# Reading Mutations at a Designed Interface: A Minibinder Against a DUF7742 Domain

The target is a DUF7742 domain-containing protein from Amylibacter.

Target sequence: MRRIIHSDIVAAARVLLCVPTEQRDQMITTLFEIAHLGDKLRRRLGRKNLLFGDGTLRGAACLFEMKPQRNMSDIEFGQCFLMVLAKMQDKMRAHQARKLHKNL

Starting minibinder sequence: NSKKYTVEEYRVKKGDKEAVLVVYRDEEEPNRVPVELKIRDKNGKRPIYIERKIPKEDLEEAKETADLVLDILD

Nothing here was measured in a laboratory: the structures were computed, and each effect was called from how favorably a structure prediction model rated the interface.

## Alanine 62 to isoleucine with isoleucine 72 to phenylalanine

This variant paired two mutations on the binder's helix, alanine 62 to isoleucine and isoleucine 72 to phenylalanine. Its predicted affinity was lower than that of the starting design, which remained the running best. Ala62 had only grazed the target's Leu50 and Leu51, and Ile62 packed against both. Ile72 had nestled against the target's Leu37, Lys40 and Leu41, with its backbone hydrogen-bonded to Lys40. Phe72 lost Leu37 and that hydrogen bond, and leaned on Arg44 instead. The larger side chains may have fitted poorly, though the pair cannot be separated.

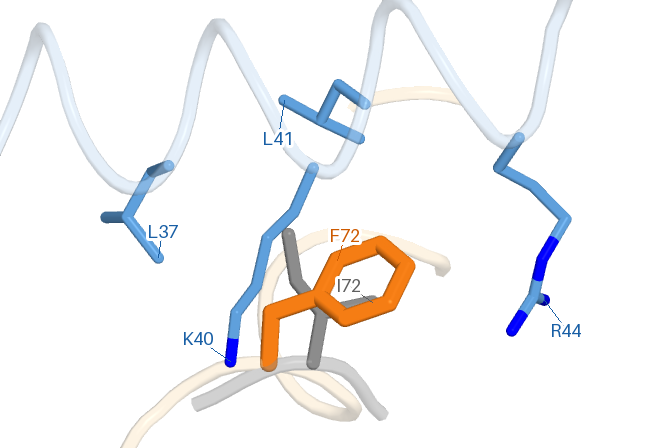
Close-up of isoleucine 72 to phenylalanine, with the old side chain in gray, the new one in orange and the target's Leu37, Lys40, Leu41 and Arg44 in blue. Only one of the repeated predictions is pictured each time, with dashes for its possible hydrogen bonds; only those that persist from model to model count as bonds in the text.

## Leucine 73 to alanine

Leucine 73 to alanine, in the loop after the helix, left predicted binding about as strong as before, so the running best stood. Leu73 had packed on the target's Leu37, which Ala73 scarcely reached. The binder's Val69 picked up contact with that same leucine, which may have made up for the trimmed side chain.

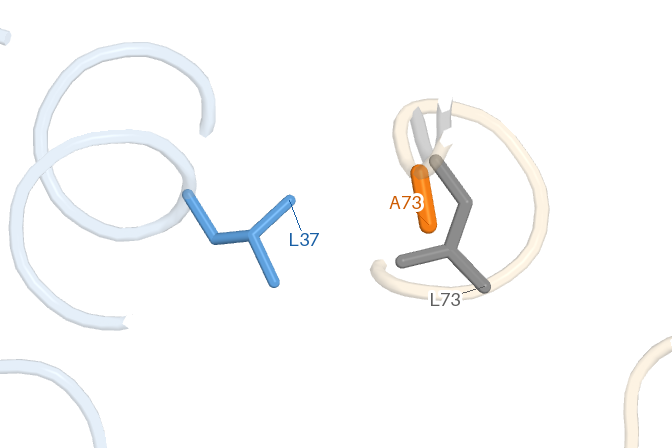
Close-up of leucine 73 to alanine beside the target's Leu37.

## Glutamate 28 to aspartate with arginine 46 to tyrosine

Glutamate 28 to aspartate and arginine 46 to tyrosine, both in binder loops, came out level with the running best in the prediction, and the design was not replaced. Residue 28 had no lasting contact with the target in either form. Arg46 had hydrogen-bonded to the target's Gln26 and packed on it, whereas Tyr46 held nothing steadily. The arginine's contact was probably worth little in this setting.

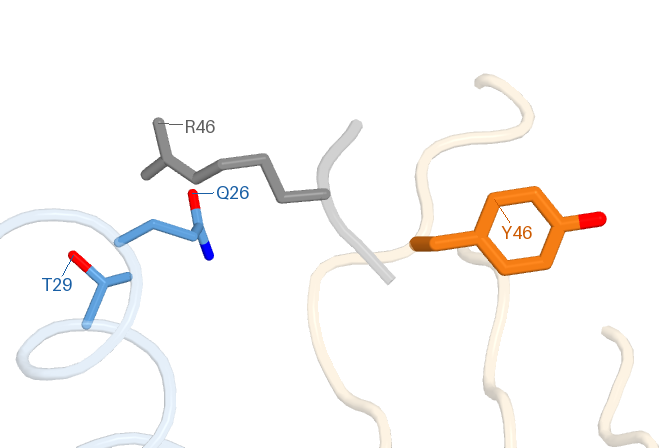
Close-up of arginine 46 to tyrosine near the target's Gln26 and Thr29.

## Aspartate 74 to serine

Aspartate 74 to serine, at the binder's last residue, ranked neither clearly higher nor clearly lower, and the running best was kept. Asp74 had hydrogen-bonded to the target's His36 and formed a salt bridge with Lys40. Serine, which carries no charge, kept neither. The prediction evidently placed little weight on this polar pairing at the chain's end.

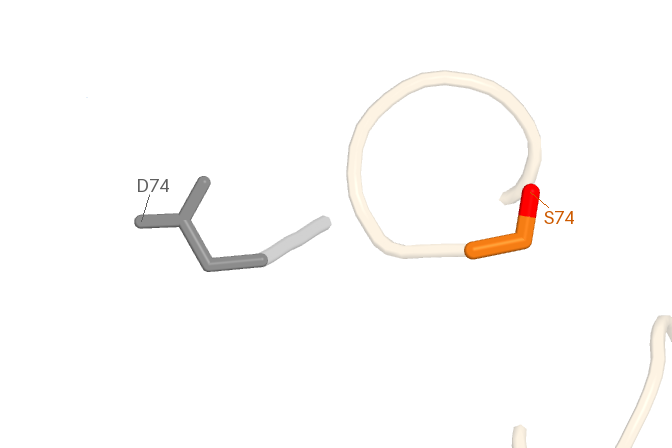
Close-up of aspartate 74 to serine, with the old binder laid onto the new pose and no target residue close enough to be drawn.

## Leucine 37 to glutamine with arginine 52 to tryptophan

Leucine 37 to glutamine and arginine 52 to tryptophan, on neighboring binder strands, made binding far less likely by the model, so neither was carried forward. Leu37 had packed on the target's Leu51 and Phe52. Arg52 had hydrogen-bonded to the backbone of Leu50 while lying against Leu51 and Leu63. The variant was not placed reliably enough for its new contacts to be read. A polar side chain set against greasy residues and the loss of a flexible, charged one are both plausible causes, and the pair does not tell them apart.

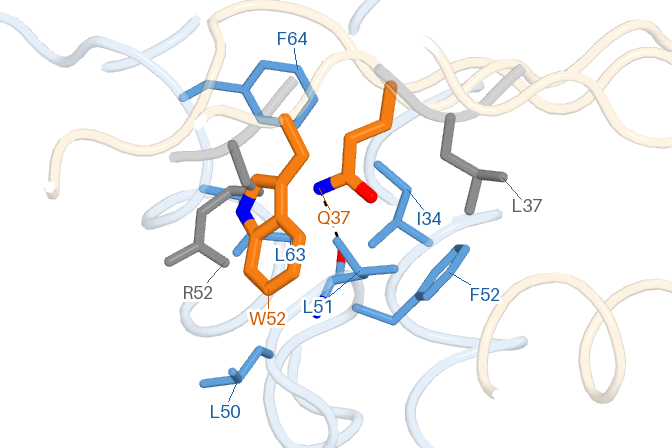
Close-up of leucine 37 to glutamine and arginine 52 to tryptophan, with the target's Ile34, Leu50, Leu51, Phe52, Leu63 and Phe64.

## Tyrosine 49 to threonine with aspartate 74 to phenylalanine

Tyrosine 49 to threonine, on a strand, and aspartate 74 to phenylalanine, at the chain's end, gave a predicted affinity much like that of the running best, which stayed in place. Residue 49 only brushed the target's Phe64 before and after. Phe74 gave up the aspartate's links to His36 and Lys40 and touched Lys40 only lightly. As with serine, losing the charge at position 74 appeared tolerable.

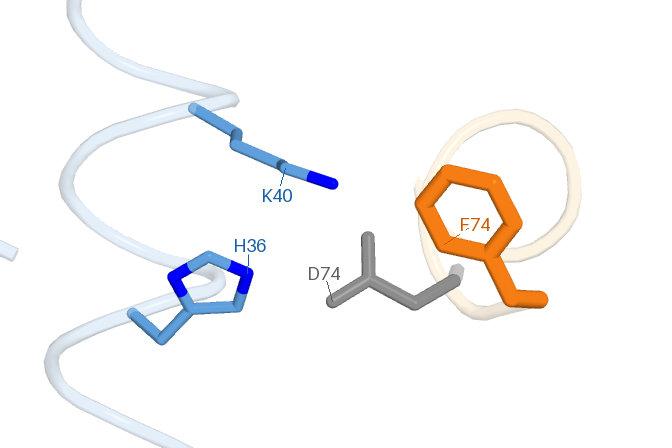
Close-up of aspartate 74 to phenylalanine beside the target's His36 and Lys40.

## Arginine 46 to tyrosine

Arginine 46 to tyrosine, now tried alone, again tied with the running best, and the arginine stayed. The hydrogen bond and packing on the target's Gln26 disappeared, and Tyr46 found no steady partner. With no new contact to set against the old, the tie suggested that Arg46 had been contributing little.

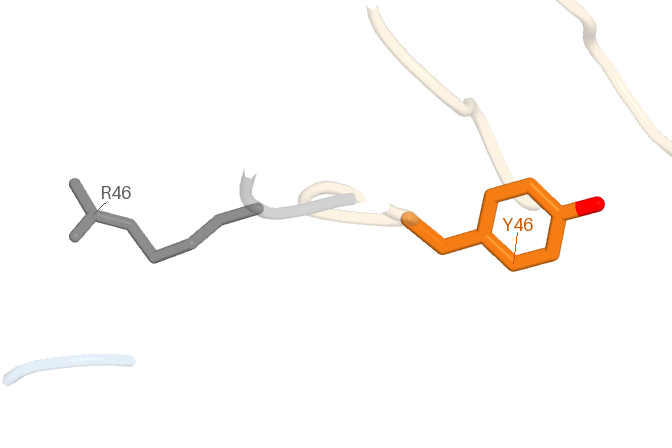
Close-up of arginine 46 to tyrosine, with the old binder laid onto the new pose and no target residue close enough to be drawn.

## Glutamate 61 to phenylalanine with threonine 65 to methionine

Glutamate 61 to phenylalanine and threonine 65 to methionine, together on the helix, ranked far lower than the running best and were dropped. Glu61 had formed a salt bridge with the target's Arg47 and packed on Leu50. Thr65 had hydrogen-bonded to Asn49 and packed on Leu51 and Phe52. The new side chains shifted to Leu41, Leu45 and Asn49, making packing contacts only. Losing a charge opposite an arginine, along with a polar partner for asparagine, may explain the drop, but the two losses came together.

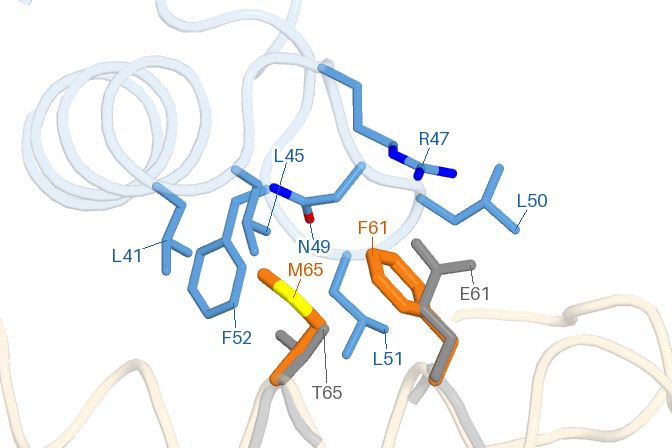
Close-up of glutamate 61 to phenylalanine and threonine 65 to methionine, with the target's Leu41, Leu45, Arg47, Asn49, Leu50, Leu51 and Phe52.

## Valine 20 to threonine with proline 55 to leucine

Valine 20 to threonine, on a strand, and proline 55 to leucine, in a loop, made no real difference to predicted binding, and the running best went on unchanged. Neither position met the target in either form, which fits the flat result.

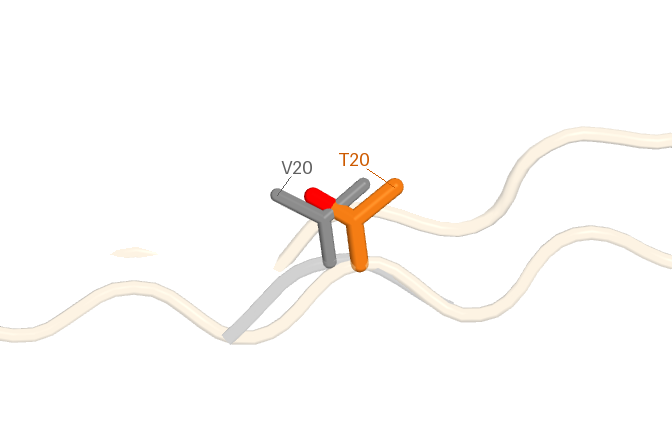
Close-up of valine 20 to threonine, with no target residue close enough to be drawn.

## Valine 35 to glycine

Valine 35 to glycine, on the same strand as Leu37, came out far behind in the prediction and was not kept. Val35 had merely skimmed the target's Leu51, so direct contact hardly accounts for the size of the fall. Arg52 also lost its packing on Leu51, and Ile54 its packing on Leu50. Glycine has no side chain and is unusually flexible, so the mutation may have loosened the strand.

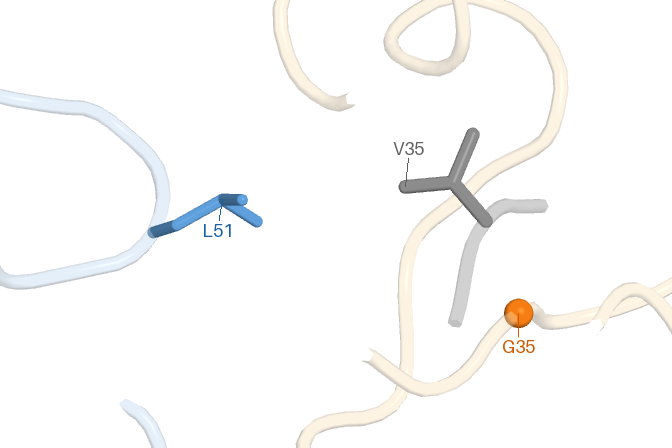
Close-up of valine 35 to glycine near the target's Leu51.

## Glycine 44 to lysine with arginine 52 to lysine

Glycine 44 to lysine, in a loop, and arginine 52 to lysine, on a strand, raised the predicted affinity, and the variant became the running best. Lys52 reproduced the arginine's contacts: a hydrogen bond to the backbone of the target's Leu50, and packing on Leu51 and Leu63. Lys44 had no steady contact, as with the glycine before it. The contacts therefore do not explain the gain, nor can it be assigned to either mutation.

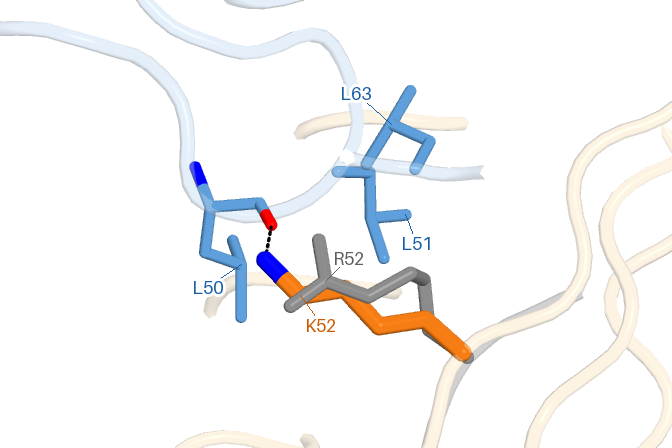
Close-up of arginine 52 to lysine, with the target's Leu50, Leu51 and Leu63.

## Tyrosine 49 to phenylalanine

Tyrosine 49 to phenylalanine, tried on the design now carrying Lys44 and Lys52, was rated about equal to it and was not adopted. Both aromatic side chains touched the target's Phe64 only faintly. The tyrosine's hydroxyl seemed to matter little here.

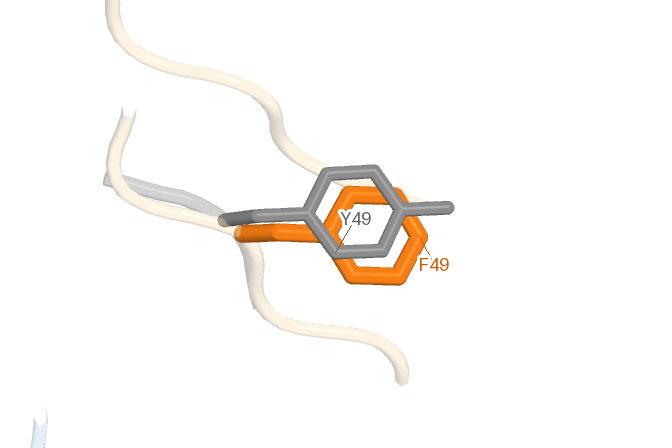
Close-up of tyrosine 49 to phenylalanine, with no target residue close enough to be drawn.

## Glutamate 60 to aspartate

Glutamate 60 to aspartate, on the helix, left the model's ranking essentially where it was, so the running best held. Neither side chain made a steady contact with the target, and the negative charge was preserved, so little change would be expected.

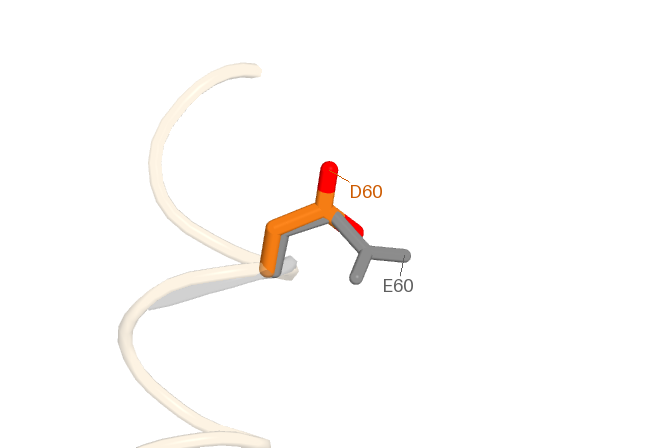
Close-up of glutamate 60 to aspartate, with no target residue close enough to be drawn.

## Arginine 46 to tyrosine, with lysines at 44 and 52

Arginine 46 to tyrosine, repeated on the newer background, was predicted to bind more strongly this time and became the running best. Arg46 had only packed on the target's Gln26. Tyr46 hydrogen-bonded to Asp25 and packed on Asp25, Gln26 and Thr29, while the neighboring Lys45 gained a salt bridge with Asp25. These added contacts plausibly account for the gain. Why the tyrosine settled here and not on the starting design is not clear from the contacts.

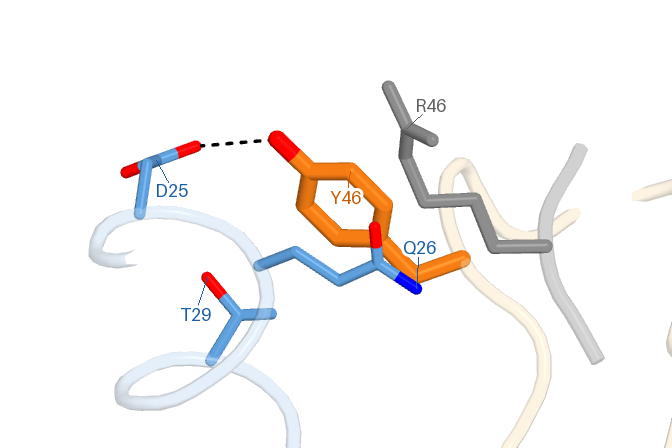
Close-up of arginine 46 to tyrosine, with the target's Asp25, Gln26 and Thr29.

## Isoleucine 39 to valine with leucine 73 to methionine

Isoleucine 39 to valine, on a strand, and leucine 73 to methionine, in the final loop, brought no clear change in predicted affinity, and the running best was retained. The shorter Val39 lost most of the packing on the target's Phe52, while Met73 still packed on Leu37. All the side chains involved were hydrophobic, which may be why the swap was tolerated.

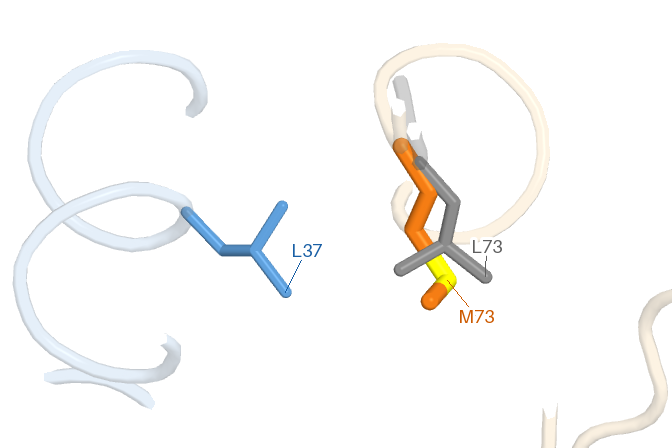
Close-up of leucine 73 to methionine beside the target's Leu37.

## Leucine 37 to glutamine with tyrosine 49 to glutamate

Leucine 37 to glutamine and tyrosine 49 to glutamate, on adjacent strands, weakened predicted binding, and the running best was left as it was. Gln37 still packed on the target's Leu51 and Phe52, and Glu49 brushed Phe64 much as tyrosine had. Elsewhere, Leu68 lost its packing on Leu41 and Arg44. Placing polar or charged groups beside hydrophobic residues is a likely cost, though the share of each mutation is unknown.

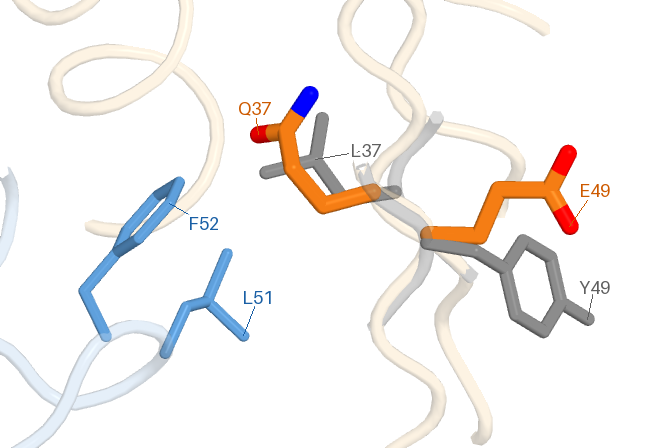
Close-up of leucine 37 to glutamine and tyrosine 49 to glutamate, with the target's Leu51 and Phe52.

## Lysine 52 to phenylalanine with alanine 62 to tyrosine

Lysine 52 to phenylalanine, on a strand, and alanine 62 to tyrosine, on the helix, were much less likely to bind, by the model, and were set aside. Phe52 on the binder kept packing on the target's Leu51 but could not keep lysine's hydrogen bond to the Leu50 backbone. Tyr62 made its own hydrogen bond to that backbone, and this did not rescue the variant. The added bulk may have disturbed the fit, since Ile54 and Thr65 lost packing nearby.

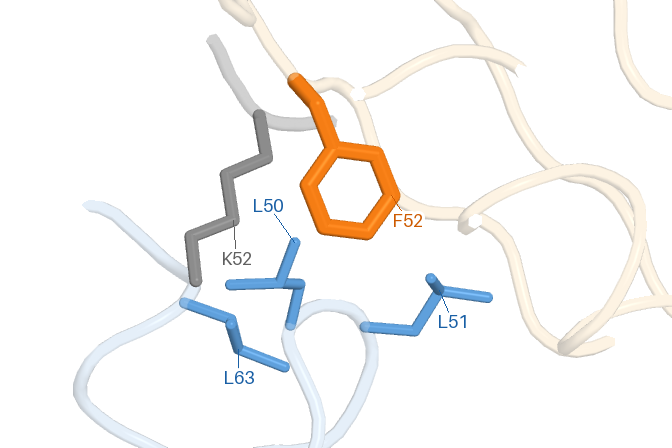
Close-up of lysine 52 to phenylalanine, with the target's Leu50, Leu51 and Leu63.

## The final design

The overall best was the design carrying Lys44, Tyr46 and Lys52, and it ranked far higher than the starting design. In its predicted complex, Lys44 formed a salt bridge with the target's Glu33.

Final binder sequence: NSKKYTVEEYRVKKGDKEAVLVVYRDEEEPNRVPVELKIRDKNKKYPIYIEKKIPKEDLEEAKETADLVLDILD

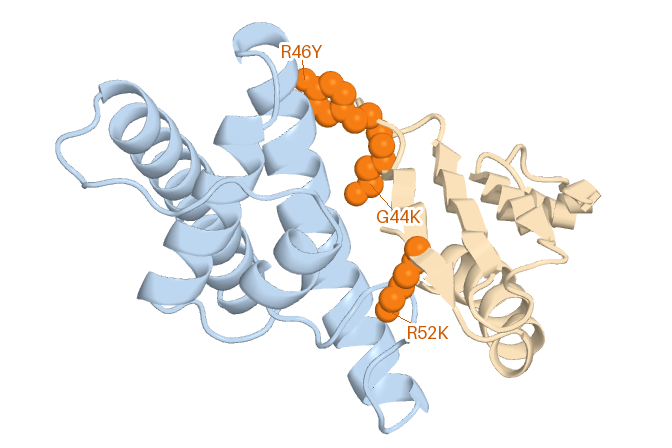
The whole final complex, with the target in pale blue, the binder in pale orange and the side chains that differ from the start as orange spheres.

## What this target wants from a binder

The predictions favor a hydrophobic center. Binder residues Leu37, Ile39, Ile48, Ile50, Ile54, Leu68, Val69 and Ile72 packed around the target's Ile34, Leu37, Leu41, Leu50, Leu51 and Phe52. Of these, only 37, 39 and 72 were mutated. Both variants with glutamine at 37 fell behind, each with a partner mutation, so leucine is the safer choice. Valine at 39 was tolerated, and phenylalanine at 72 appeared only in a losing pair.

Around this center, charge and polarity seemed to help. Lysines at 44 and 45 and tyrosine at 46 suited the target's acidic Asp25 and Glu33, although tyrosine helped only once Lys44 and Lys52 were present. Position 52 favored a long, positively charged side chain that reaches the Leu50 backbone; both aromatic replacements fell far behind, again in pairs. Glu61 and Thr65, facing Arg47 and Asn49, are best kept, since replacing both was costly.

The predictions also advise against glycine at 35, the clearest single loss, and suggest caution with bulk at 62, where both larger residues appeared in losing pairs. Positions 73 and 74 were forgiving, as was 49 toward threonine and phenylalanine, so changes there are less likely to bring a gain.